The starting design was an 89-residue minibinder of four helices, modelled against an HTH CENPB-type domain-containing protein from Pleosporales.

Target sequence: MGAEYIAGYNRIPLSEAVRIAQNSESGVDHRLATFLESKLGEVWSKLQTQPNYILPPDEFALINYYRSRFGNNEIITKAIKRFWDNHRGSR

Starting design: SSVRVERLYVFKESYADFARDAELLRELAKDATEEEIRRFIRNLRANIERALEEARDDFESEEEREEIAREMRAVLDALLIAMLREKNR

Here is the predicted structure of the unmutated complex.
């Protein structure tokens, strides 16, 4: 029912999906990877369209997963700077 | 219940990965004061302590909760040390 039931990925919290991916020592199965890429696209869209979007910790975890596995890119940079700005505090 | 606990483990891994990325930490720290860095860590600590309290009844035991709390506090301590080191490098 969990990870192998692909229709169910959109029914679990993002943090659970990220943890499954974090724990995959030999690689992430294709359907989970596709789900996470779709979620990354959603984060990118929000960062592009909402200048003051507060990046939730679950989305930061997704960003950090991608950075650690695949290196930096434009989405990653923007998201991390948003998280830093959200939390460094004189606001 | 497992959702709140699951989030804590995800956050721990995320902050640990963050702490190990010296290039990223240097980029963030170069334009920040030491006070801003300490405030960033203080805010993360507050968020983590709130999440630990909210999940209190979701852990299988208080021992499990105390163990992840120690681990998360250690990760945030390490992150603070790493950021200050990169700022002063």
């Amino acid at each position: 029912m969990g990870a192998e039931y692909i229709a169910g990925y959109n029914r679990i919290p993002l943090s659970e999906a990220v943890r499954i991916a974090q724990n995959s020592e030999s690689g992430v199965d294709h359907r989970l990877a596709t789900f996470l890429e779709s979620k990354l696209g959603e984060v990118w869209s929000k960062l592009q369209t909402q200048p003051n979007y507060i990046l939730p910790p679950d989305e930061f975890a997704l960003i950090n997963y991608y950075r650690s596995r695949f290196g930096n890119n434009e989405i990653i940079t923007k998201a991390i700077k948003r998280f830093w700005d959200n939390h460094r505090g004189s606001r | 219940s497992s959702v709140r606990v699951e989030r804590l483990y995800v956050f721990k891994e995320s902050y640990a990965d963050f702490a190990r990325d010296a290039e990223l930490l240097r980029e963030l720290a170069k334009d920040a004061t030491e006070e801003e860095i300490r405030r960033f860590i203080r805010n993360l600590r507050a968020n983590i302590e709130r999440a630990l309290e909210e999940a209190r009844d979701d852990f299988e035991s208080e021992e499990e909760r105390e163990e992840i709390a120690r681990e998360m506090r250690a990760v945030l301590d390490a992150l603070l040390i790493a950021m200050l080191r990169e700022k002063n490098r």

The binder's first helix ran from target Pro13 and Arg19 across to Pro57 and Phe60, and in the following loop binder Asp21 paired with target Arg67. Helices 2 and 3 gathered around target Phe83, Trp84, His87 and Arg88, with helix 4 also reaching Trp84. Structures and changes in binding alike were computed, not measured.

## Mutant 1

The swap p.Phe11Trp, in helix 1, greatly increased predicted affinity over the starting design. Both rings rested on target Pro57, but tryptophan also hydrogen-bonded to target Asp58. Its indole NH, a donor that phenylalanine lacks, probably suited this pairing of a nonpolar surface and an acid. Binder Val10 also gained contacts with target Val18 and Gln22. This mutant became the baseline.

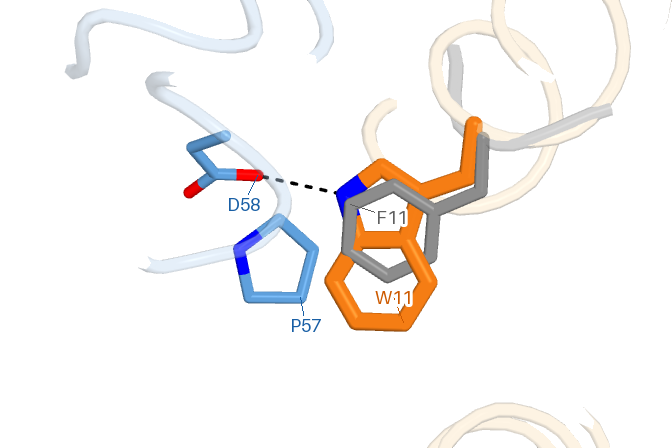
The p.Phe11Trp swap beside target Pro57 and Asp58, with the old side chain gray, the new one orange and target residues blue. Here and below, any dashes link polar atoms that lie close in one sampled model; a bond that most other predictions lack is treated as absent in the text.

## Mutant 2

The calculation favored p.Glu6Thr, also in helix 1. Glutamate had formed a salt bridge with target Arg19, whereas threonine lay against both Arg19 and target Glu16, hydrogen-bonding to the latter. A small, neutral side chain may have fitted these opposite charges better than an acid. The swap was carried forward.

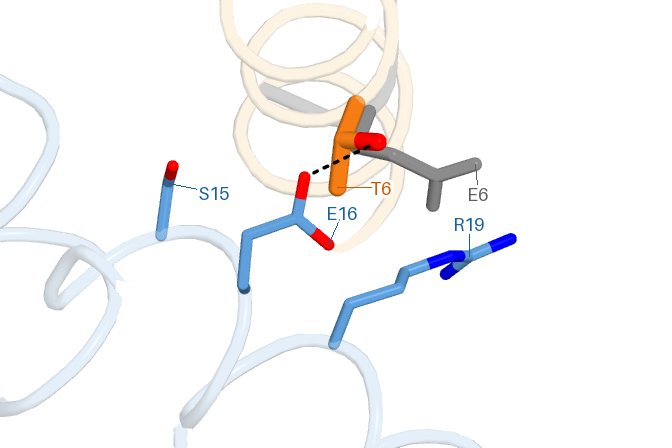
The p.Glu6Thr swap with target Ser15, Glu16 and Arg19.

## Mutant 3

With p.Phe40Asn, in helix 3, the design was predicted to bind far more weakly. Phenylalanine had nestled among target Phe83, Trp84, His87 and Arg88. Asparagine hydrogen-bonded to the Trp84 backbone and still touched Trp84 and His87, but lost Phe83 and Arg88. A small amide apparently could not replace a ring in this aromatic cluster, and the baseline was kept.

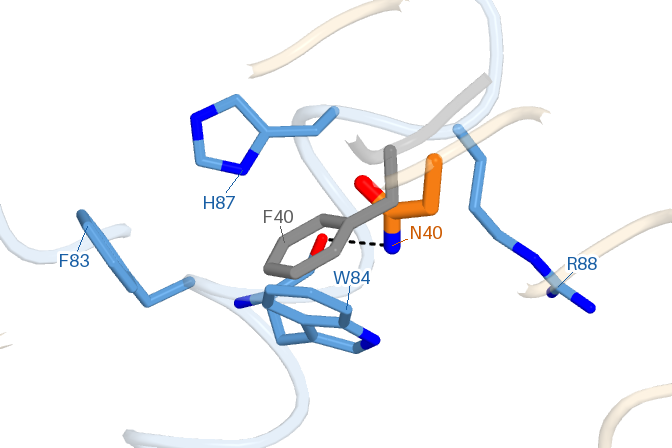
The p.Phe40Asn swap among target Phe83, Trp84, His87 and Arg88.

## Mutant 4

Predicted affinity decreased sharply with p.Asp21Ala, in the loop after helix 1. Aspartate had lain against target Arg67 in a salt bridge, which a methyl group cannot form. Losing that charge pair was a plausible cause, although the mutant could not be placed reliably on the target. Binder Asp21 was retained.

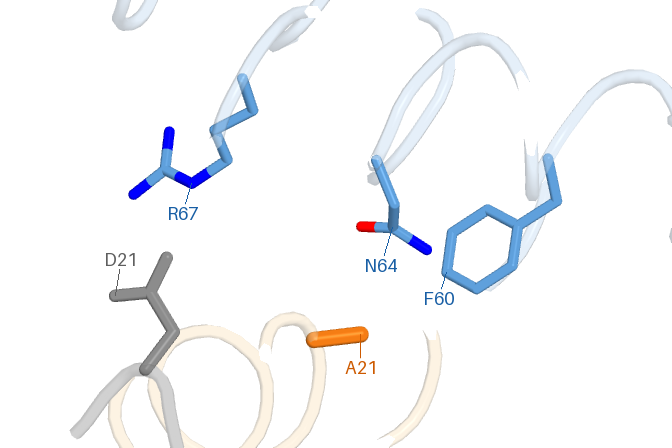
The p.Asp21Ala mutant laid onto the baseline pose, with target Phe60, Asn64 and Arg67.

## Mutant 5

The swap p.Thr6Trp was strongly disfavored by the calculation. Tryptophan still touched target Arg19 but gave up threonine's packing and hydrogen bond with target Glu16, while binder Val10 lost its packing against target Gln22. The ring was perhaps too bulky for this polar site, so threonine stayed.

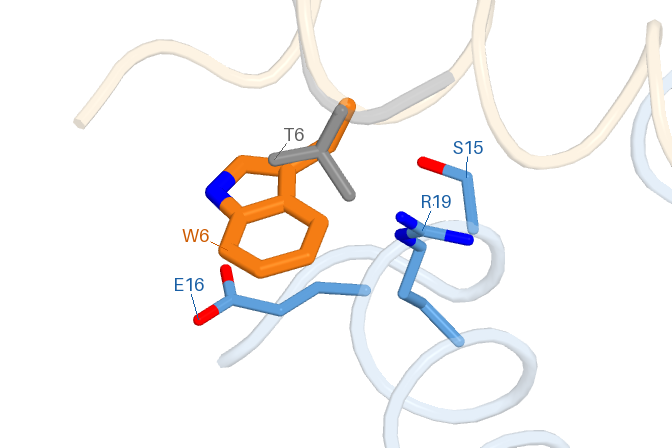
The p.Thr6Trp swap near target Ser15, Glu16 and Arg19.

## Mutant 6

Much weaker binding was predicted for p.Arg7Asn, in helix 1. In this baseline arginine only grazed target Ser15 and Asp58. Asparagine gained a hydrogen bond to Ser15, but binder Val10 lost its contacts with target Val18 and Gln22, suggesting that the shorter side chain altered how the helix sat. The swap was dropped.

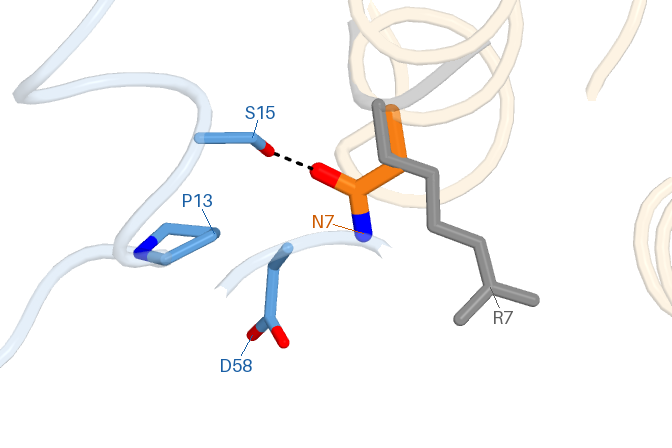
The p.Arg7Asn swap with target Pro13, Ser15 and Asp58.

## Mutant 7

Introducing p.Phe40Met greatly decreased predicted affinity. No dependable binding arrangement emerged, so the new contacts were unknown. Methionine is hydrophobic but flexible, and may have lacked the flat face that phenylalanine offered target Phe83, Trp84 and His87. The baseline stood.

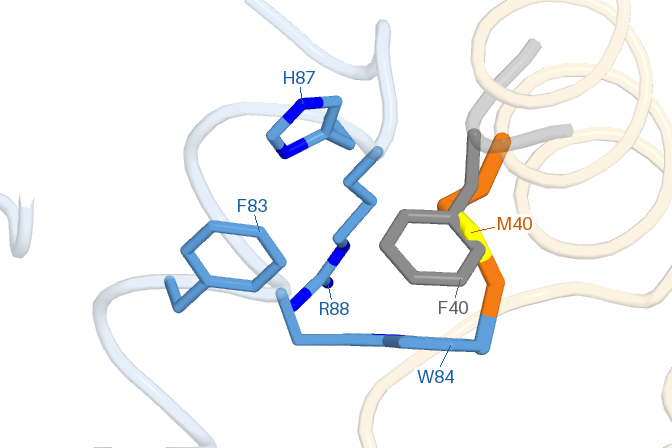
The p.Phe40Met swap with target Phe83, Trp84, His87 and Arg88.

## Mutant 8

The calculation strongly disfavored p.Phe40Leu. Leucine reached target Trp84 and Arg88 but not Phe83 or His87, and binder Tyr15 also lost contact with target Phe83. Hydrophobicity alone therefore seemed insufficient to span the cluster, and phenylalanine was kept.

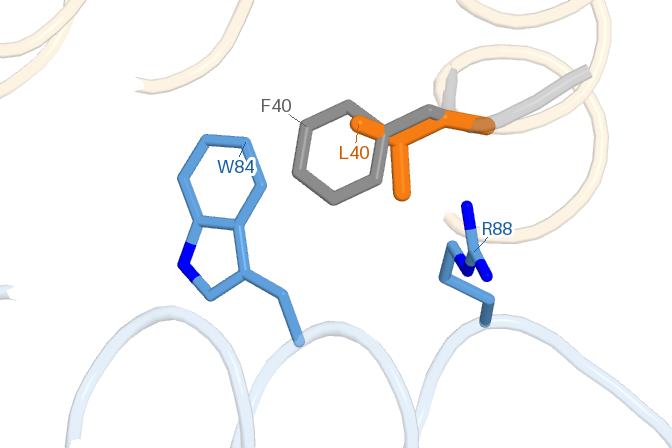
The p.Phe40Leu swap with target Trp84 and Arg88, the old binder laid onto the new pose.

## Mutant 9

The mutant combining p.Asn47Glu in helix 3 and p.Ile68Leu in helix 4 was predicted to bind more tightly. Asparagine had only brushed target His87, whereas the longer glutamate hydrogen-bonded to it and lay against target Pro57. Binder Arg7 also formed a salt bridge with target Asp58. Position 68 had no lasting target contact before or after, but neither swap was tested alone, so their contributions could not be separated. Both entered the baseline.

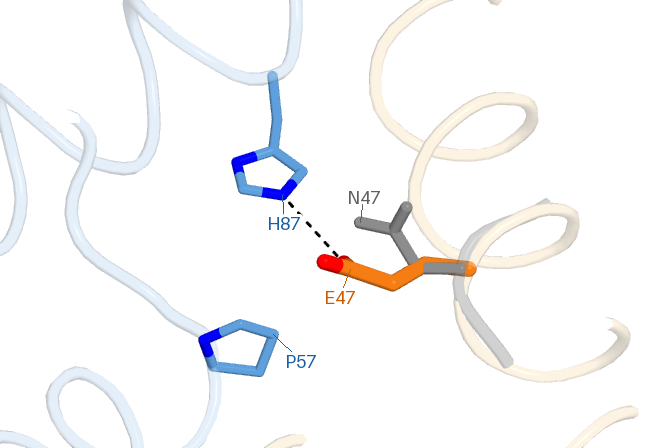
The p.Asn47Glu swap with target Pro57 and His87.

## Mutant 10

Predicted affinity decreased with p.Trp11Gln. Glutamine stayed against target Pro57 but, despite carrying a donor, did not reproduce the hydrogen bond to target Asp58. The rigid indole may have positioned its donor better while offering a broader surface. Tryptophan remained in the baseline.

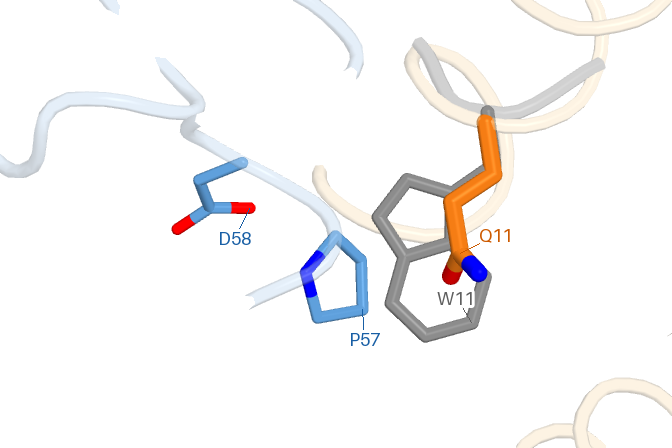
The p.Trp11Gln swap beside target Pro57 and Asp58.

## Mutant 11

The helix 3 swap p.Arg39Ile left predicted affinity essentially unchanged. Arginine had touched target Arg88 and Gly89 and hydrogen-bonded to the Arg88 backbone, while isoleucine kept only the packing against Arg88. The lost contacts, near the end of the target chain, apparently contributed little. The swap was not adopted.

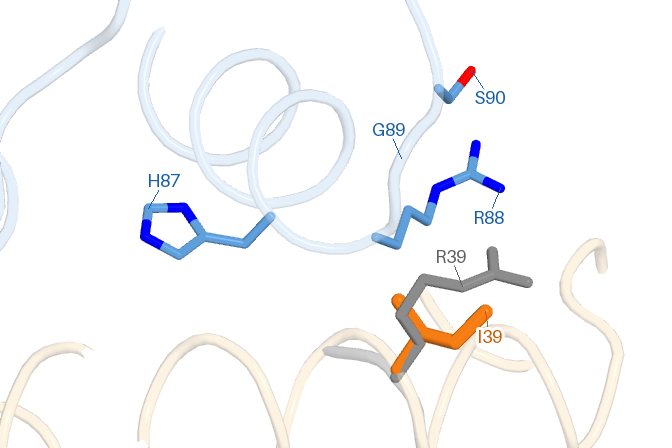
The p.Arg39Ile swap with target His87, Arg88, Gly89 and Ser90.

## Mutant 12

Together, p.Glu13Asp in helix 1 and p.Leu44Tyr in helix 3 were heavily disfavored by the calculation. Glutamate had paired with target Arg19 and touched target Gln22, and leucine had rested on target Phe83 and His87. A shorter acid might have fallen out of reach, or tyrosine might have crowded the cluster, but without a trustworthy pose or separate swaps the cause remained open. Neither was kept.

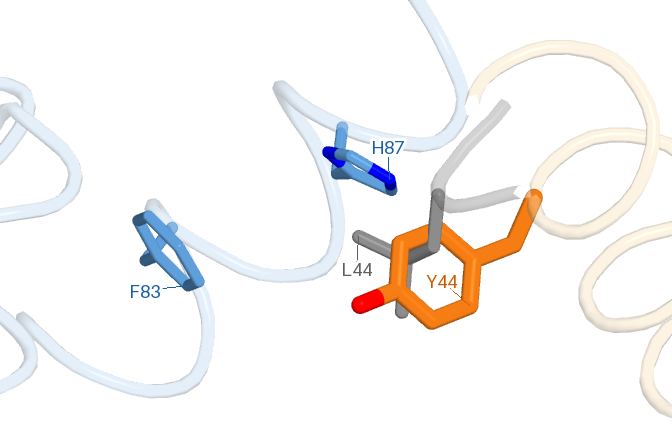
The p.Leu44Tyr swap beside target Phe83 and His87.

## Mutant 13

Pairing p.Phe40Met with p.Asn43Arg, a turn further along helix 3, caused a large decrease in predicted affinity. The swaps removed the ring from the aromatic cluster and the amide that had bonded to the backbone of target His87, and the resulting pose was uncertain. Methionine alone had already fared badly, so the effect of arginine could not be judged. Both were set aside.

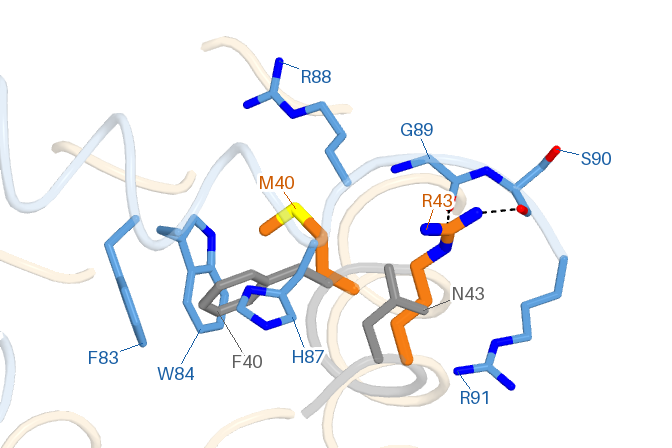
The p.Phe40Met and p.Asn43Arg swaps with target residues including Phe83, Trp84, His87 and Arg88.

## Mutant 14

A design carrying p.Trp11Arg and p.Glu13Gln was predicted to bind much more weakly. The new side chains still touched target Pro57 and Gln22, respectively, but the hydrogen bond to target Asp58 and the salt bridge with target Arg19 disappeared. Either loss, or a more positive helix near Arg19, could have been responsible. The baseline was unchanged.

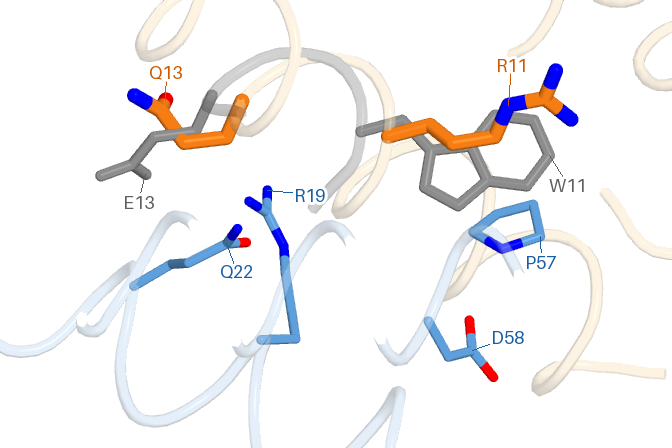
The p.Trp11Arg and p.Glu13Gln swaps with target Arg19, Gln22, Pro57 and Asp58.

## Mutant 15

Applied to the baseline from mutant 9, p.Phe40Leu again decreased predicted affinity steeply. This time the complex was too uncertain to assign contacts. Binder Glu47 and Leu68 apparently could not compensate for removing the ring from the target's aromatic cluster, and the swap was discarded.

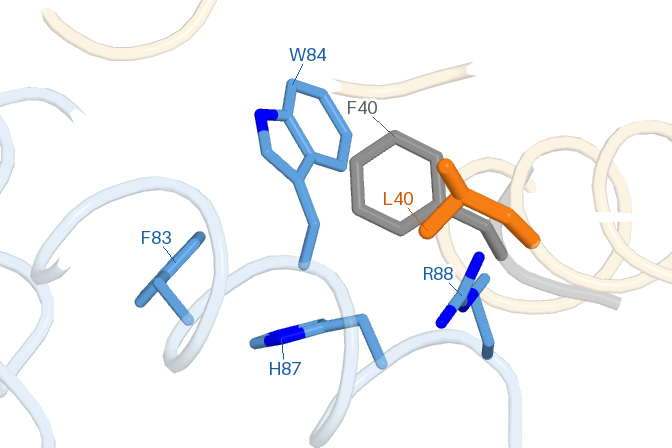
The p.Phe40Leu swap among target Phe83, Trp84, His87 and Arg88.

## Mutant 16

The calculation was largely indifferent to p.Asn43Ser. Asparagine had hydrogen-bonded to the backbone of target His87. Serine touched and hydrogen-bonded to the same residue, while binder Glu47 lost its own bond to it. The gains and losses may have cancelled, and asparagine stayed.

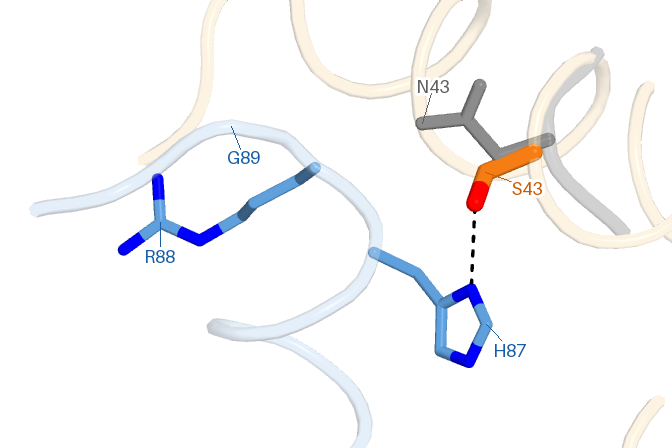
The p.Asn43Ser swap with target His87, Arg88 and Gly89.

## Mutant 17

On the baseline from mutant 9, p.Arg7Asn was once more predicted to bind far more weakly. Arginine's salt bridge with target Asp58 gave way to a hydrogen bond with target Ser15. Binder Trp11 lost its bond to Asp58, and binder Val10 lost its hold on target Gln22. That last loss also occurred in mutant 6, consistent with a shift of helix 1. Arginine was retained.

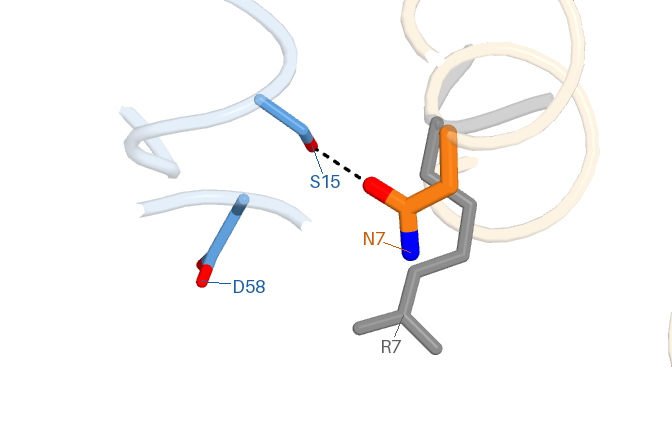
The p.Arg7Asn swap with target Ser15 and Asp58.

## What the predictions favored

The best design overall was mutant 9, which carried p.Glu6Thr, p.Phe11Trp, p.Asn47Glu and p.Ile68Leu. It was predicted to bind far more tightly than the starting design, and its interface was modelled with confidence.

Final design: SSVRVTRLYVWKESYADFARDAELLRELAKDATEEEIRRFIRNLRAEIERALEEARDDFESEEEREELAREMRAVLDALLIAMLREKNR

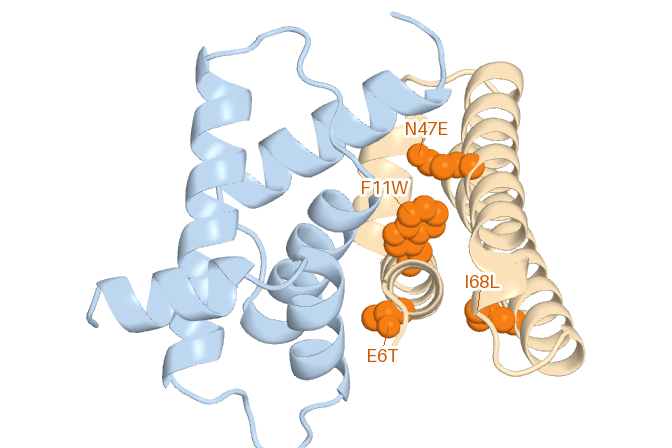
The final complex, with the target pale blue, the binder pale orange and side chains that differ from the start as orange spheres.

Along binder helix 1, the predictions favored tryptophan at position 11, covering target Pro57 while bonding to Asp58, and arginine at 7, within reach of the same acid. Position 6 was best served by a small, neutral threonine against target Glu16 and Arg19. Acids faced the target's arginines, with binder Asp21 at Arg67 and binder Glu13 at Arg19, although Glu13 was never changed alone.

On helix 3, the clearest preference was for phenylalanine at 40, spanning target Phe83, Trp84, His87 and Arg88. Leucine at 44 and glutamate at 47 adjoined that cluster, though the evidence for each came from paired swaps. Position 39 tolerated isoleucine, and 43 tolerated serine. The predictions argued against aliphatic or polar replacements at 40, a bulky ring at 6, a short amide at 7, and removal of the indole at 11 or the acid at 21.